# A nanobody against a Methylopila plasmid stabilization protein

Target sequence: MKVVVTRRARSELRDIGRYVAGDDPAAAERLVADLYARLAALADVAERGMVVGISRTRPIRRLVHGAYLIIYTVDVDAVRVLRVVHGARSPKLLLRDIDPQA

Starting nanobody sequence: QVQLQESGGGLVQAGGSLRLSCAASGTLDSVLFMGWYRQAPGKERELVAGIYDAGFTKYADSVKSRFTISRDNAKNTVYLQMNSLKPEDTAVYYCAAGLGPDPSNAYWGQGTQVTVSS

Backbone model:
């Protein structure tokens, strides 16, 4: 199964890397490598993420990686990564952000 | 969906330099990592160098300090500058594009031969 990353999620990944690198460049490198590996693993294990909502007819799922949340949905042909955000947000707020900005 | 066009391979004497290029086209939203992999006869394909979309680089230990990967975002092109080449660097070099250094489900280029003579 393919993993597709939205522009928003891609931008959020880059922002996370830059933010952490301002404090600790080595930590930023490790975090980026680990997050990207986690995204790639969705090709095989997309059904593991906790369902946190439904957009139209598709479950929106969440995976946790450290302090970060990966928000994604599973289409017929692909896993679509919608957001990568700091994990302080509630599922309700995450769904609100996804729908208006999709 | 992603097309990769490699160039820059060839024959060079030990101690010499080559610069490989890999131009990506198509739907690039999910290209988060581009890298160079090499395969010598009878050996497994191995990561040589790669660059994440976030700008971080990764190198095999055997090429550290001799090879430099870089990216031109405007051209969607990744370069591998190979200096101080050794006969052991002889291999087919492949560009790959995907989500990370693990090439599972990666898009691949056709390969370009690099031959280093003594």
């Amino acid at each position: 199964m393919k993993v597709v990353v939205t522009r928003r999620a891609r931008s959020e990944l880059r922002d996370i890397g830059r933010y952490v690198a301002g404090d600790d460049p080595a930590a930023a490198e490790r975090l980026v490598a680990d997050l990207y590996a986690r995204l790639a693993a969705l090709a095989d294990v997309a059904e593991r993420g906790m369902v946190v909502g439904i957009s139209r007819t598709r479950p929106i799922r969440r995976l946790v990686h450290g302090a970060y949340l990966i928000i994604y949905t599973v289409d017929v042909d692909a896993v679509r990564v919608l957001r990568v955000v700091h994990g302080a947000r509630s599922p309700k707020l995450l769904l609100r952000d996804i729908d208006p900005q999709a | 969906q992603v097309q990769l066009q490699e160039s820059g391979g060839g024959l060079v004497q030990a101690g010499g330099s080559l610069r490989l290029s890999c131009a990506a086209s198509g739907t690039l939203d999910s290209v988060l990592f581009m890298g160079w992999y090499r395969q010598a006869p009878g050996k497994e394909r191995e990561l040589v160098a790669g660059i994440y979309d976030a700008g971080f680089t990764k190198y095999a230990d055997s090429v550290k300090s001799r090879f430099t990967i870089s990216r031109d975002n405007a051209k969607n092109t990744v370069y591998l500058q190979m200096n101080s080449l050794k006969p052991e660097d002889t291999a087919v070099y492949y560009c790959a594009a995907g989500l990370g250094p693990d090439p599972s489900n990666a898009y691949w280029g056709q390969g370009t031969q690099v031959t280093v003579s003594s």

The site spanned the target's N-terminal strand (Lys2 to Val5) and a helical surface bearing Arg10, Arg14, Val32, Tyr36 and Ala40. Initially, the nanobody's CDR1 hydrogen-bonded to target Val5 and Arg10, CDR2 lay against the helices, and CDR3 contributed Leu99. Numbering runs sequentially along each chain, without an antibody scheme.

All structures and effects on binding came from a computer model, and none was measured. Each variant was compared with its parent, the best design up to that point.

## The CDR loops at the strand and helices

A variant with asparagine in place of Tyr52 and methionine in place of Phe56 was strongly disfavored by the calculation. The two CDR2 rings had covered target Val32 and nearby helical residues, and without them the model could not place the nanobody reliably. Losing broad nonpolar surface was a plausible cause.

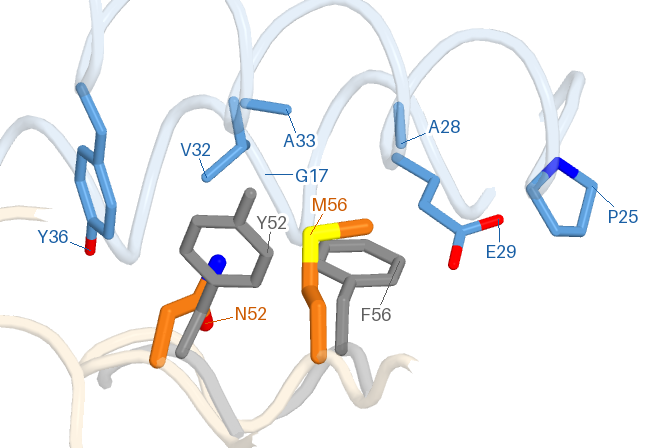
Methionine in place of Phe56 and asparagine in place of Tyr52 near target Val32 and Tyr36, with old side chains gray, new ones orange and target residues blue. Each close-up shows one of several predicted models, with close polar atoms joined by dashes; the text counts only contacts that most of the models share.

With glycine in place of Leu28 and proline in place of Val31, the nanobody was predicted to bind more weakly. Both positions lost their backbone hydrogen bonds to target Arg10. Binder Ser30 picked one up but released target Val5, suggesting that the flexible glycine or rigid proline had reshaped CDR1.

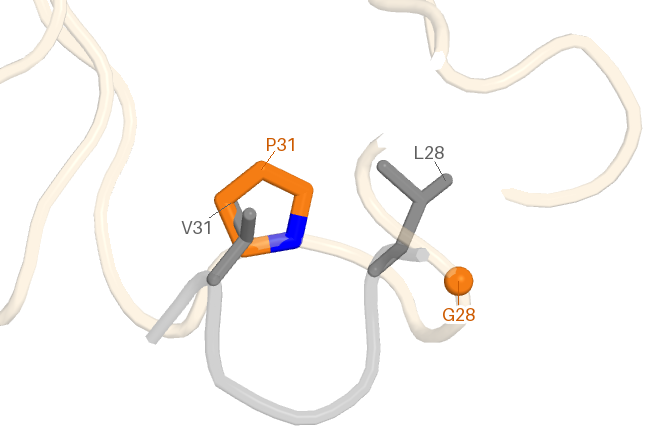
Proline in place of Val31 and glycine in place of Leu28, with no target residue near enough to draw.

Threonine in place of Leu28, together with alanine in place of Ser30, was expected to hurt. Thr28 kept the backbone bond to target Arg10, but alanine had no hydroxyl to offer the backbone of target Val5. That loss may have mattered, although binder Asp29 gained a backbone bond to the same residue.

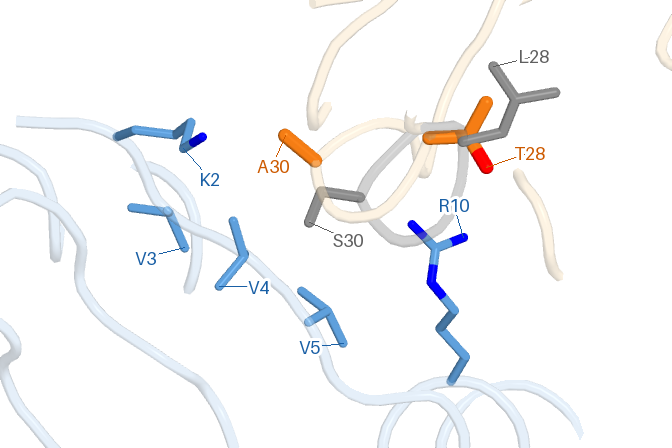
Alanine in place of Ser30 and threonine in place of Leu28, beside target Lys2 to Val5 and Arg10.

The calculation favored proline in place of Thr57 combined with lysine in place of Asp102, and this variant became the parent. Neither new residue held a steady contact, so any benefit was probably indirect. In CDR1, Asp29 now packed on target Val4 and paired backbones with Val5, while Ser30 moved its hydrogen bond to the backbone of target Val3.

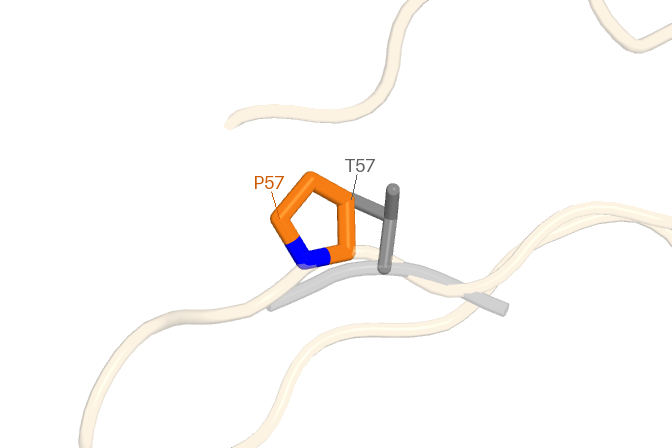
Proline in place of Thr57, with no target residue within drawing range.

## Around target Tyr36 and Arg10

A variant carrying glycine in place of Leu32 and phenylalanine in place of Tyr52 was expected to be a weaker binder. Leucine had packed against target Val5, Arg10 and Tyr36, whereas glycine only grazed the latter two. Phenylalanine kept the tyrosine's packing partners, making the missing leucine side chain the likelier cause.

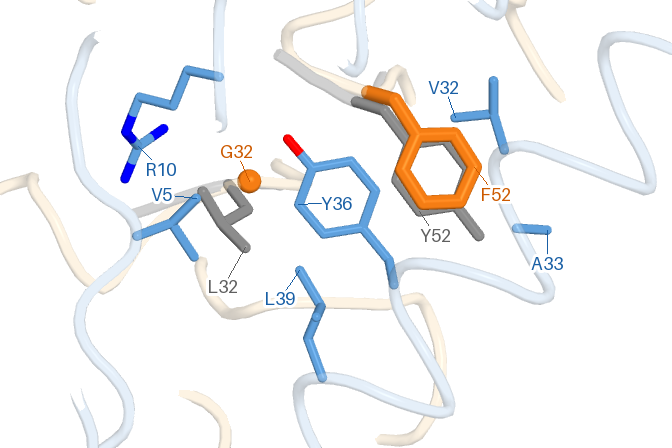
Phenylalanine in place of Tyr52 and glycine in place of Leu32, near target Val5, Arg10, Val32 and Tyr36.

Glutamine in place of Asp29 and glutamate in place of Asp53 were together disfavored by the calculation. Glu53 still formed salt bridges with target Arg10 and Arg14, but neutral Gln29 gave up the one with target Lys2. Binder residues 28, 29 and 31 also lost their backbone bonds to Arg10, so the cost may have extended beyond charge.

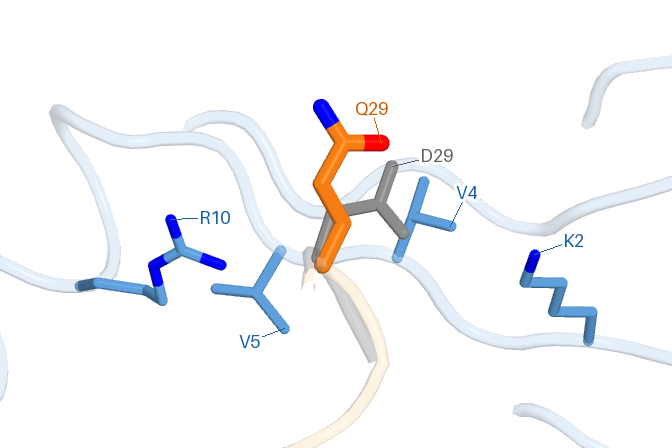
Glutamine in place of Asp29, beside target Lys2, Val4, Val5 and Arg10.

Weaker binding was predicted for phenylalanine in place of Leu28 with threonine in place of Ser30. Position 28 kept its backbone bond to target Arg10. Threonine, despite its hydroxyl, lost serine's bond to target Val3, perhaps because its extra methyl group fitted poorly beside the strand.

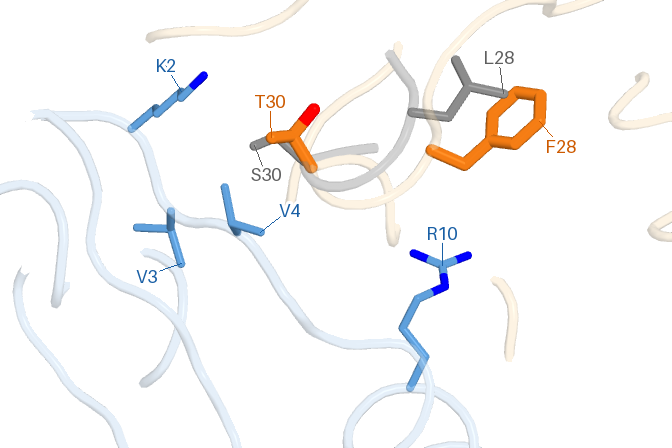
Threonine in place of Ser30 and phenylalanine in place of Leu28, near target Lys2, Val3, Val4 and Arg10.

Isoleucine in place of Leu32, paired with aspartate in place of Leu99, was expected to hurt badly. No dependable complex emerged. Leu99 had rested on target Val3 and Ala40, a nonpolar patch ill suited to a carboxylate, though altered branching at binder position 32 could also have contributed.

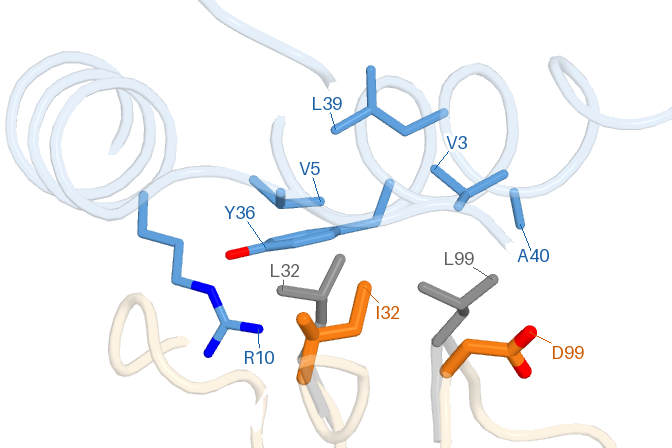
Isoleucine in place of Leu32 and aspartate in place of Leu99, by target Val3, Val5, Tyr36 and Ala40.

The calculation disfavored serine in place of Leu32 alongside valine in place of Ala54. Serine hydrogen-bonded to target Arg10 and still touched Tyr36, but no longer reached Val5. Valine stayed on target Arg14 while losing alanine's packing and backbone bond to Tyr36. The new polar contact apparently did not repay these losses.

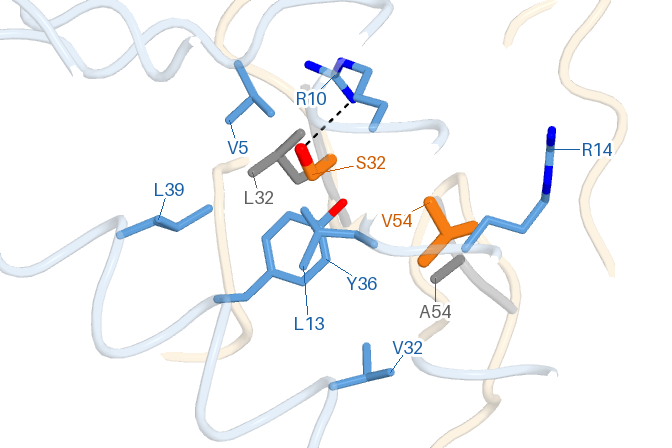
Valine in place of Ala54 and serine in place of Leu32, near target Val5, Arg10, Arg14 and Tyr36.

With threonine in place of Asp53 and valine in place of Leu99, the nanobody was predicted to bind far more weakly. Its position on the target became uncertain. The changes removed the charge that had paired with target Arg10 and Arg14 and shortened the side chain on target Val3 and Ala40, and either could have been responsible.

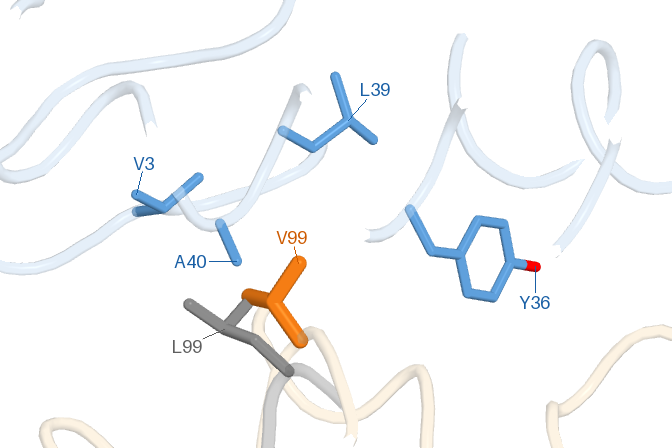
Valine in place of Leu99, facing target Val3, Tyr36, Leu39 and Ala40.

Tryptophan in place of Tyr52 plus histidine in place of Asp53 gave a variant expected to be a weaker binder. The larger ring kept its contacts with target Val32, Ala33 and Tyr36. Histidine hydrogen-bonded to target Arg10, probably a poor substitute for salt bridges, and binder Asp29 lost its contacts with target Val4 and Val5.

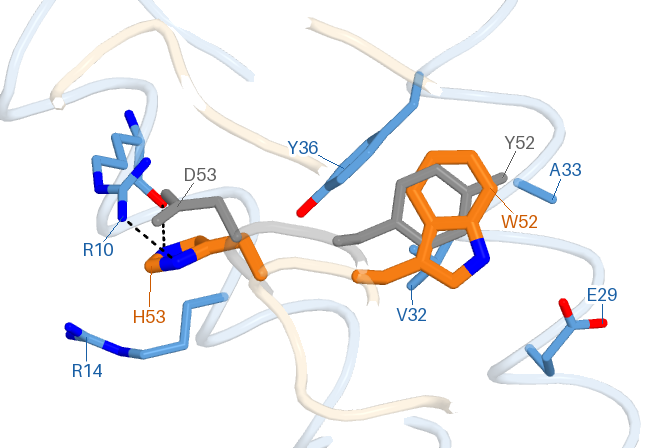
Tryptophan in place of Tyr52 and histidine in place of Asp53, near target Arg10, Arg14, Val32 and Tyr36.

## The helical face and its flanks

Glycine in place of Leu28 and isoleucine in place of Phe56 were jointly expected to hurt. Gly28 retained the backbone bond to target Arg10, while isoleucine covered most of the ring's helical patch but missed target Ala21. Binder Lys58 gained a salt bridge with target Glu29, but binder Arg71 came near target Arg10, a possible source of repulsion.

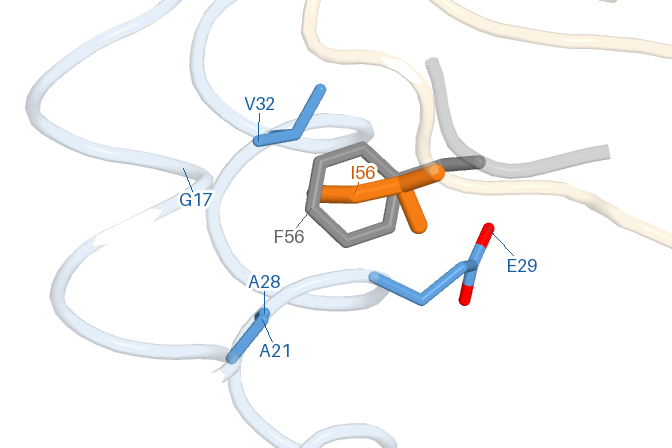
Isoleucine in place of Phe56, against target Gly17, Ala21, Ala28, Glu29 and Val32.

A much weaker binder was expected from glutamate in place of Asp29 with proline in place of Leu32. Although still acidic, position 29 lost target Lys2, Val4 and Val5, keeping only its backbone bond to Arg10. Proline packed on target Tyr36 alone. CDR1 seemed to have lost much of its hold on the strand.

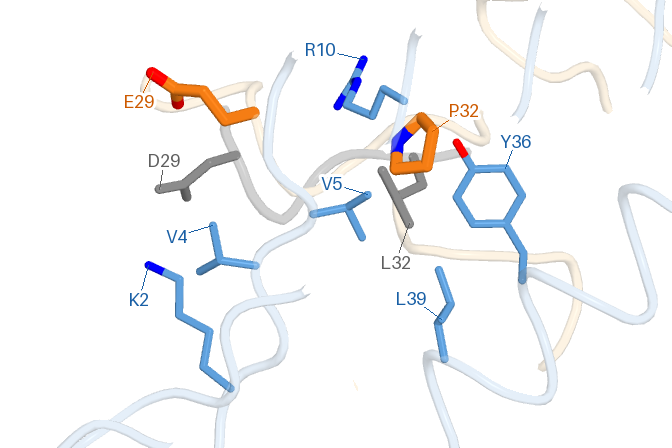
Glutamate in place of Asp29 and proline in place of Leu32, near target Lys2, Val4, Val5, Arg10 and Tyr36.

The variant with arginine in place of Leu28 and tyrosine in place of Ala54 was disfavored by the calculation. The nanobody docked differently, with the backbone of residue 28 bonding to target Arg14 instead of Arg10, and Tyr54 lying on target Arg18, Ala21 and Pro25. The ring may have been too large for alanine's space between target Arg14 and Tyr36.

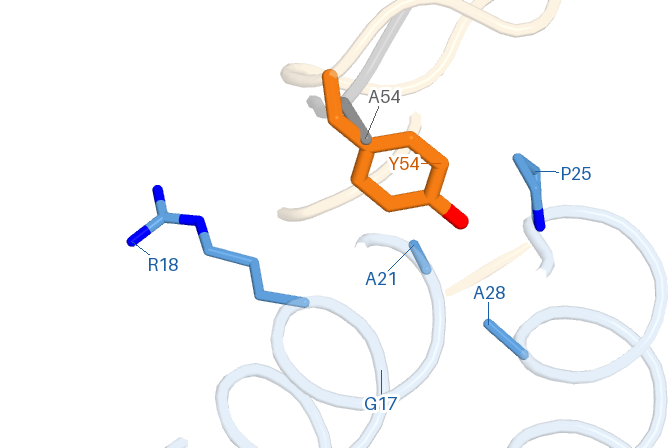
Tyrosine in place of Ala54 near target Arg18, Ala21 and Pro25, with the old binder laid onto the new pose.

Glycine in place of Phe56, combined with isoleucine in place of Leu99, was strongly disfavored by the calculation. The model settled on no convincing arrangement. Glycine removed a ring that had stretched from target Gly17 to Val32, which may have masked any effect of the subtler change facing target Val3 and Ala40.

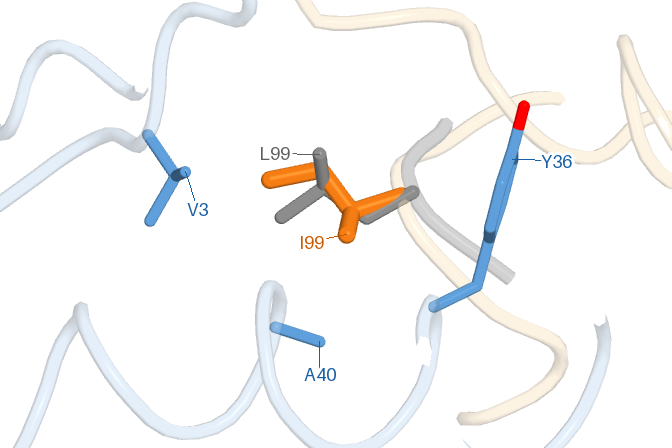
Isoleucine in place of Leu99, beside target Val3, Tyr36 and Ala40.

## CDR1 and the N-terminal strand

With isoleucine in place of Val31 and serine in place of Pro103, the nanobody was predicted to bind more tightly. Both changes were carried forward, though neither residue touched the target steadily. CDR1 lost backbone bonds to target Arg10 and Val5, while in CDR2 Ala54 gained a backbone bond to target Arg14 and Phe56 packed against that arginine. The contacts did not clearly explain the gain.

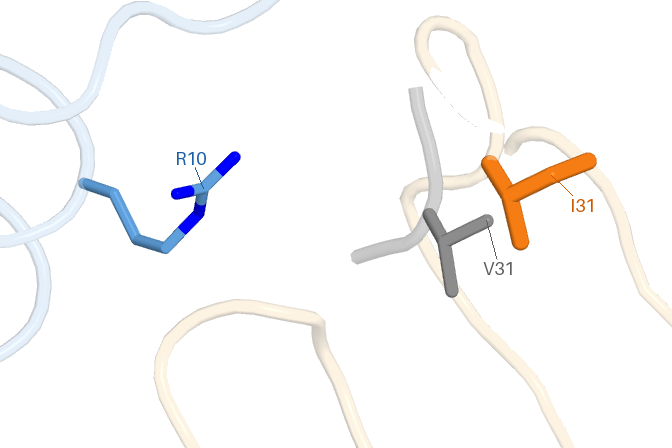
Isoleucine in place of Val31, near target Arg10.

Aspartate in place of Ser30 with phenylalanine in place of Tyr52 was expected to hurt. Asp30 still packed on target Lys2 but lost the bond to Val3, plausibly because a carboxylate cannot donate a hydrogen bond as serine can. Phe52 stayed on target Val32 and Tyr36. CDR1 regained backbone bonds to the target, while CDR2's new contacts with Arg14 disappeared.

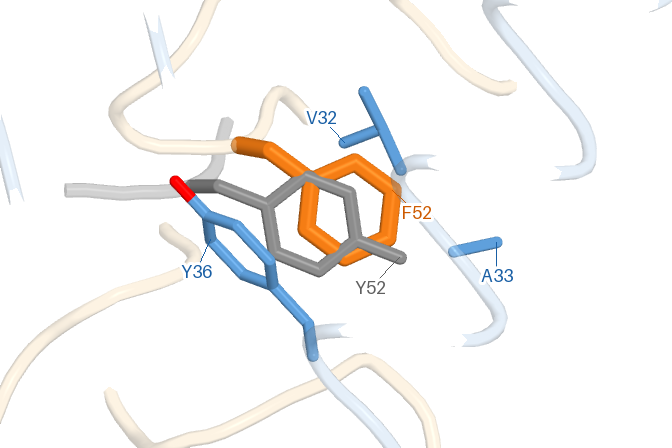
Phenylalanine in place of Tyr52, against target Val32, Ala33 and Tyr36.

Far weaker binding was predicted for glutamate in place of Asp29 together with arginine in place of Leu32. The complex could not be modelled with confidence. Leucine had sat among target Val3, Val5 and Tyr36, an unlikely home for a long cation, and the longer acid may also have fitted poorly by target Lys2.

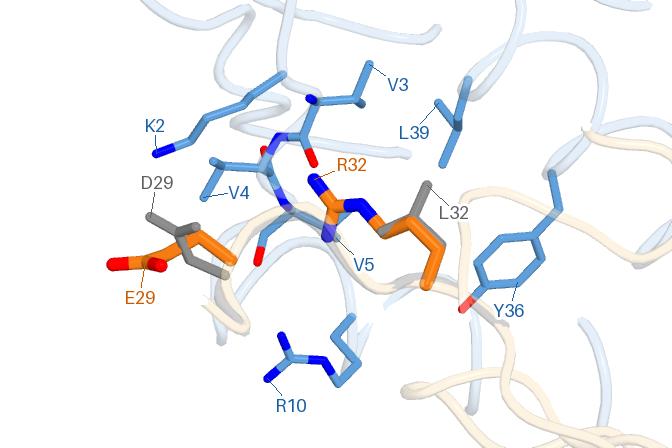
Arginine in place of Leu32 and glutamate in place of Asp29 near target Lys2, Val3, Val5 and Tyr36, with the variant laid onto the earlier design's pose.

## The whole interface

The best design carried isoleucine in place of Val31, proline in place of Thr57, lysine in place of Asp102 and serine in place of Pro103. It was expected to be a much stronger binder than the starting nanobody, although confidence in its modelled interface was only moderate.

Final sequence: QVQLQESGGGLVQAGGSLRLSCAASGTLDSILFMGWYRQAPGKERELVAGIYDAGFPKYADSVKSRFTISRDNAKNTVYLQMNSLKPEDTAVYYCAAGLGPKSSNAYWGQGTQVTVSS

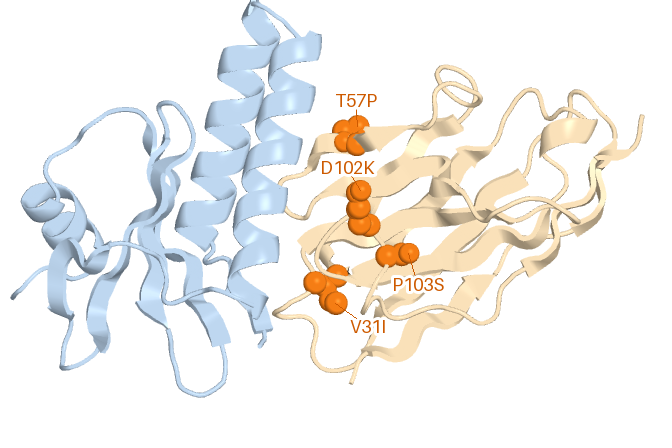
The whole final complex, with the target pale blue, the binder pale orange and side chains that differ from the start as orange spheres.

Because changes came in pairs, preferences at single positions remained inferences. Along the target strand, the predictions favored a short acid at binder position 29 for Lys2 and a small hydroxyl at 30 for the backbone of Val3. They favored leucine at binder position 32, against target Val3, Val5 and Tyr36, and at 99, against Val3 and Ala40.

On the helices, the calculation favored tyrosine at binder position 52 over target Val32 and Tyr36, and aspartate at 53 opposite target Arg10. It preferred a small residue at 54, between target Arg14 and Tyr36, and an aromatic ring at 56, over target Arg14, Gly17 and Val32.

The predictions argued against shrinking or charging the two leucines, removing the CDR2 rings, neutralizing the acids or enlarging Ala54. Even conservative replacements at these positions appeared only in disfavored variants, as did every change to binder Leu28. The favored changes lay outside the steady contacts and left the contacting side chains intact.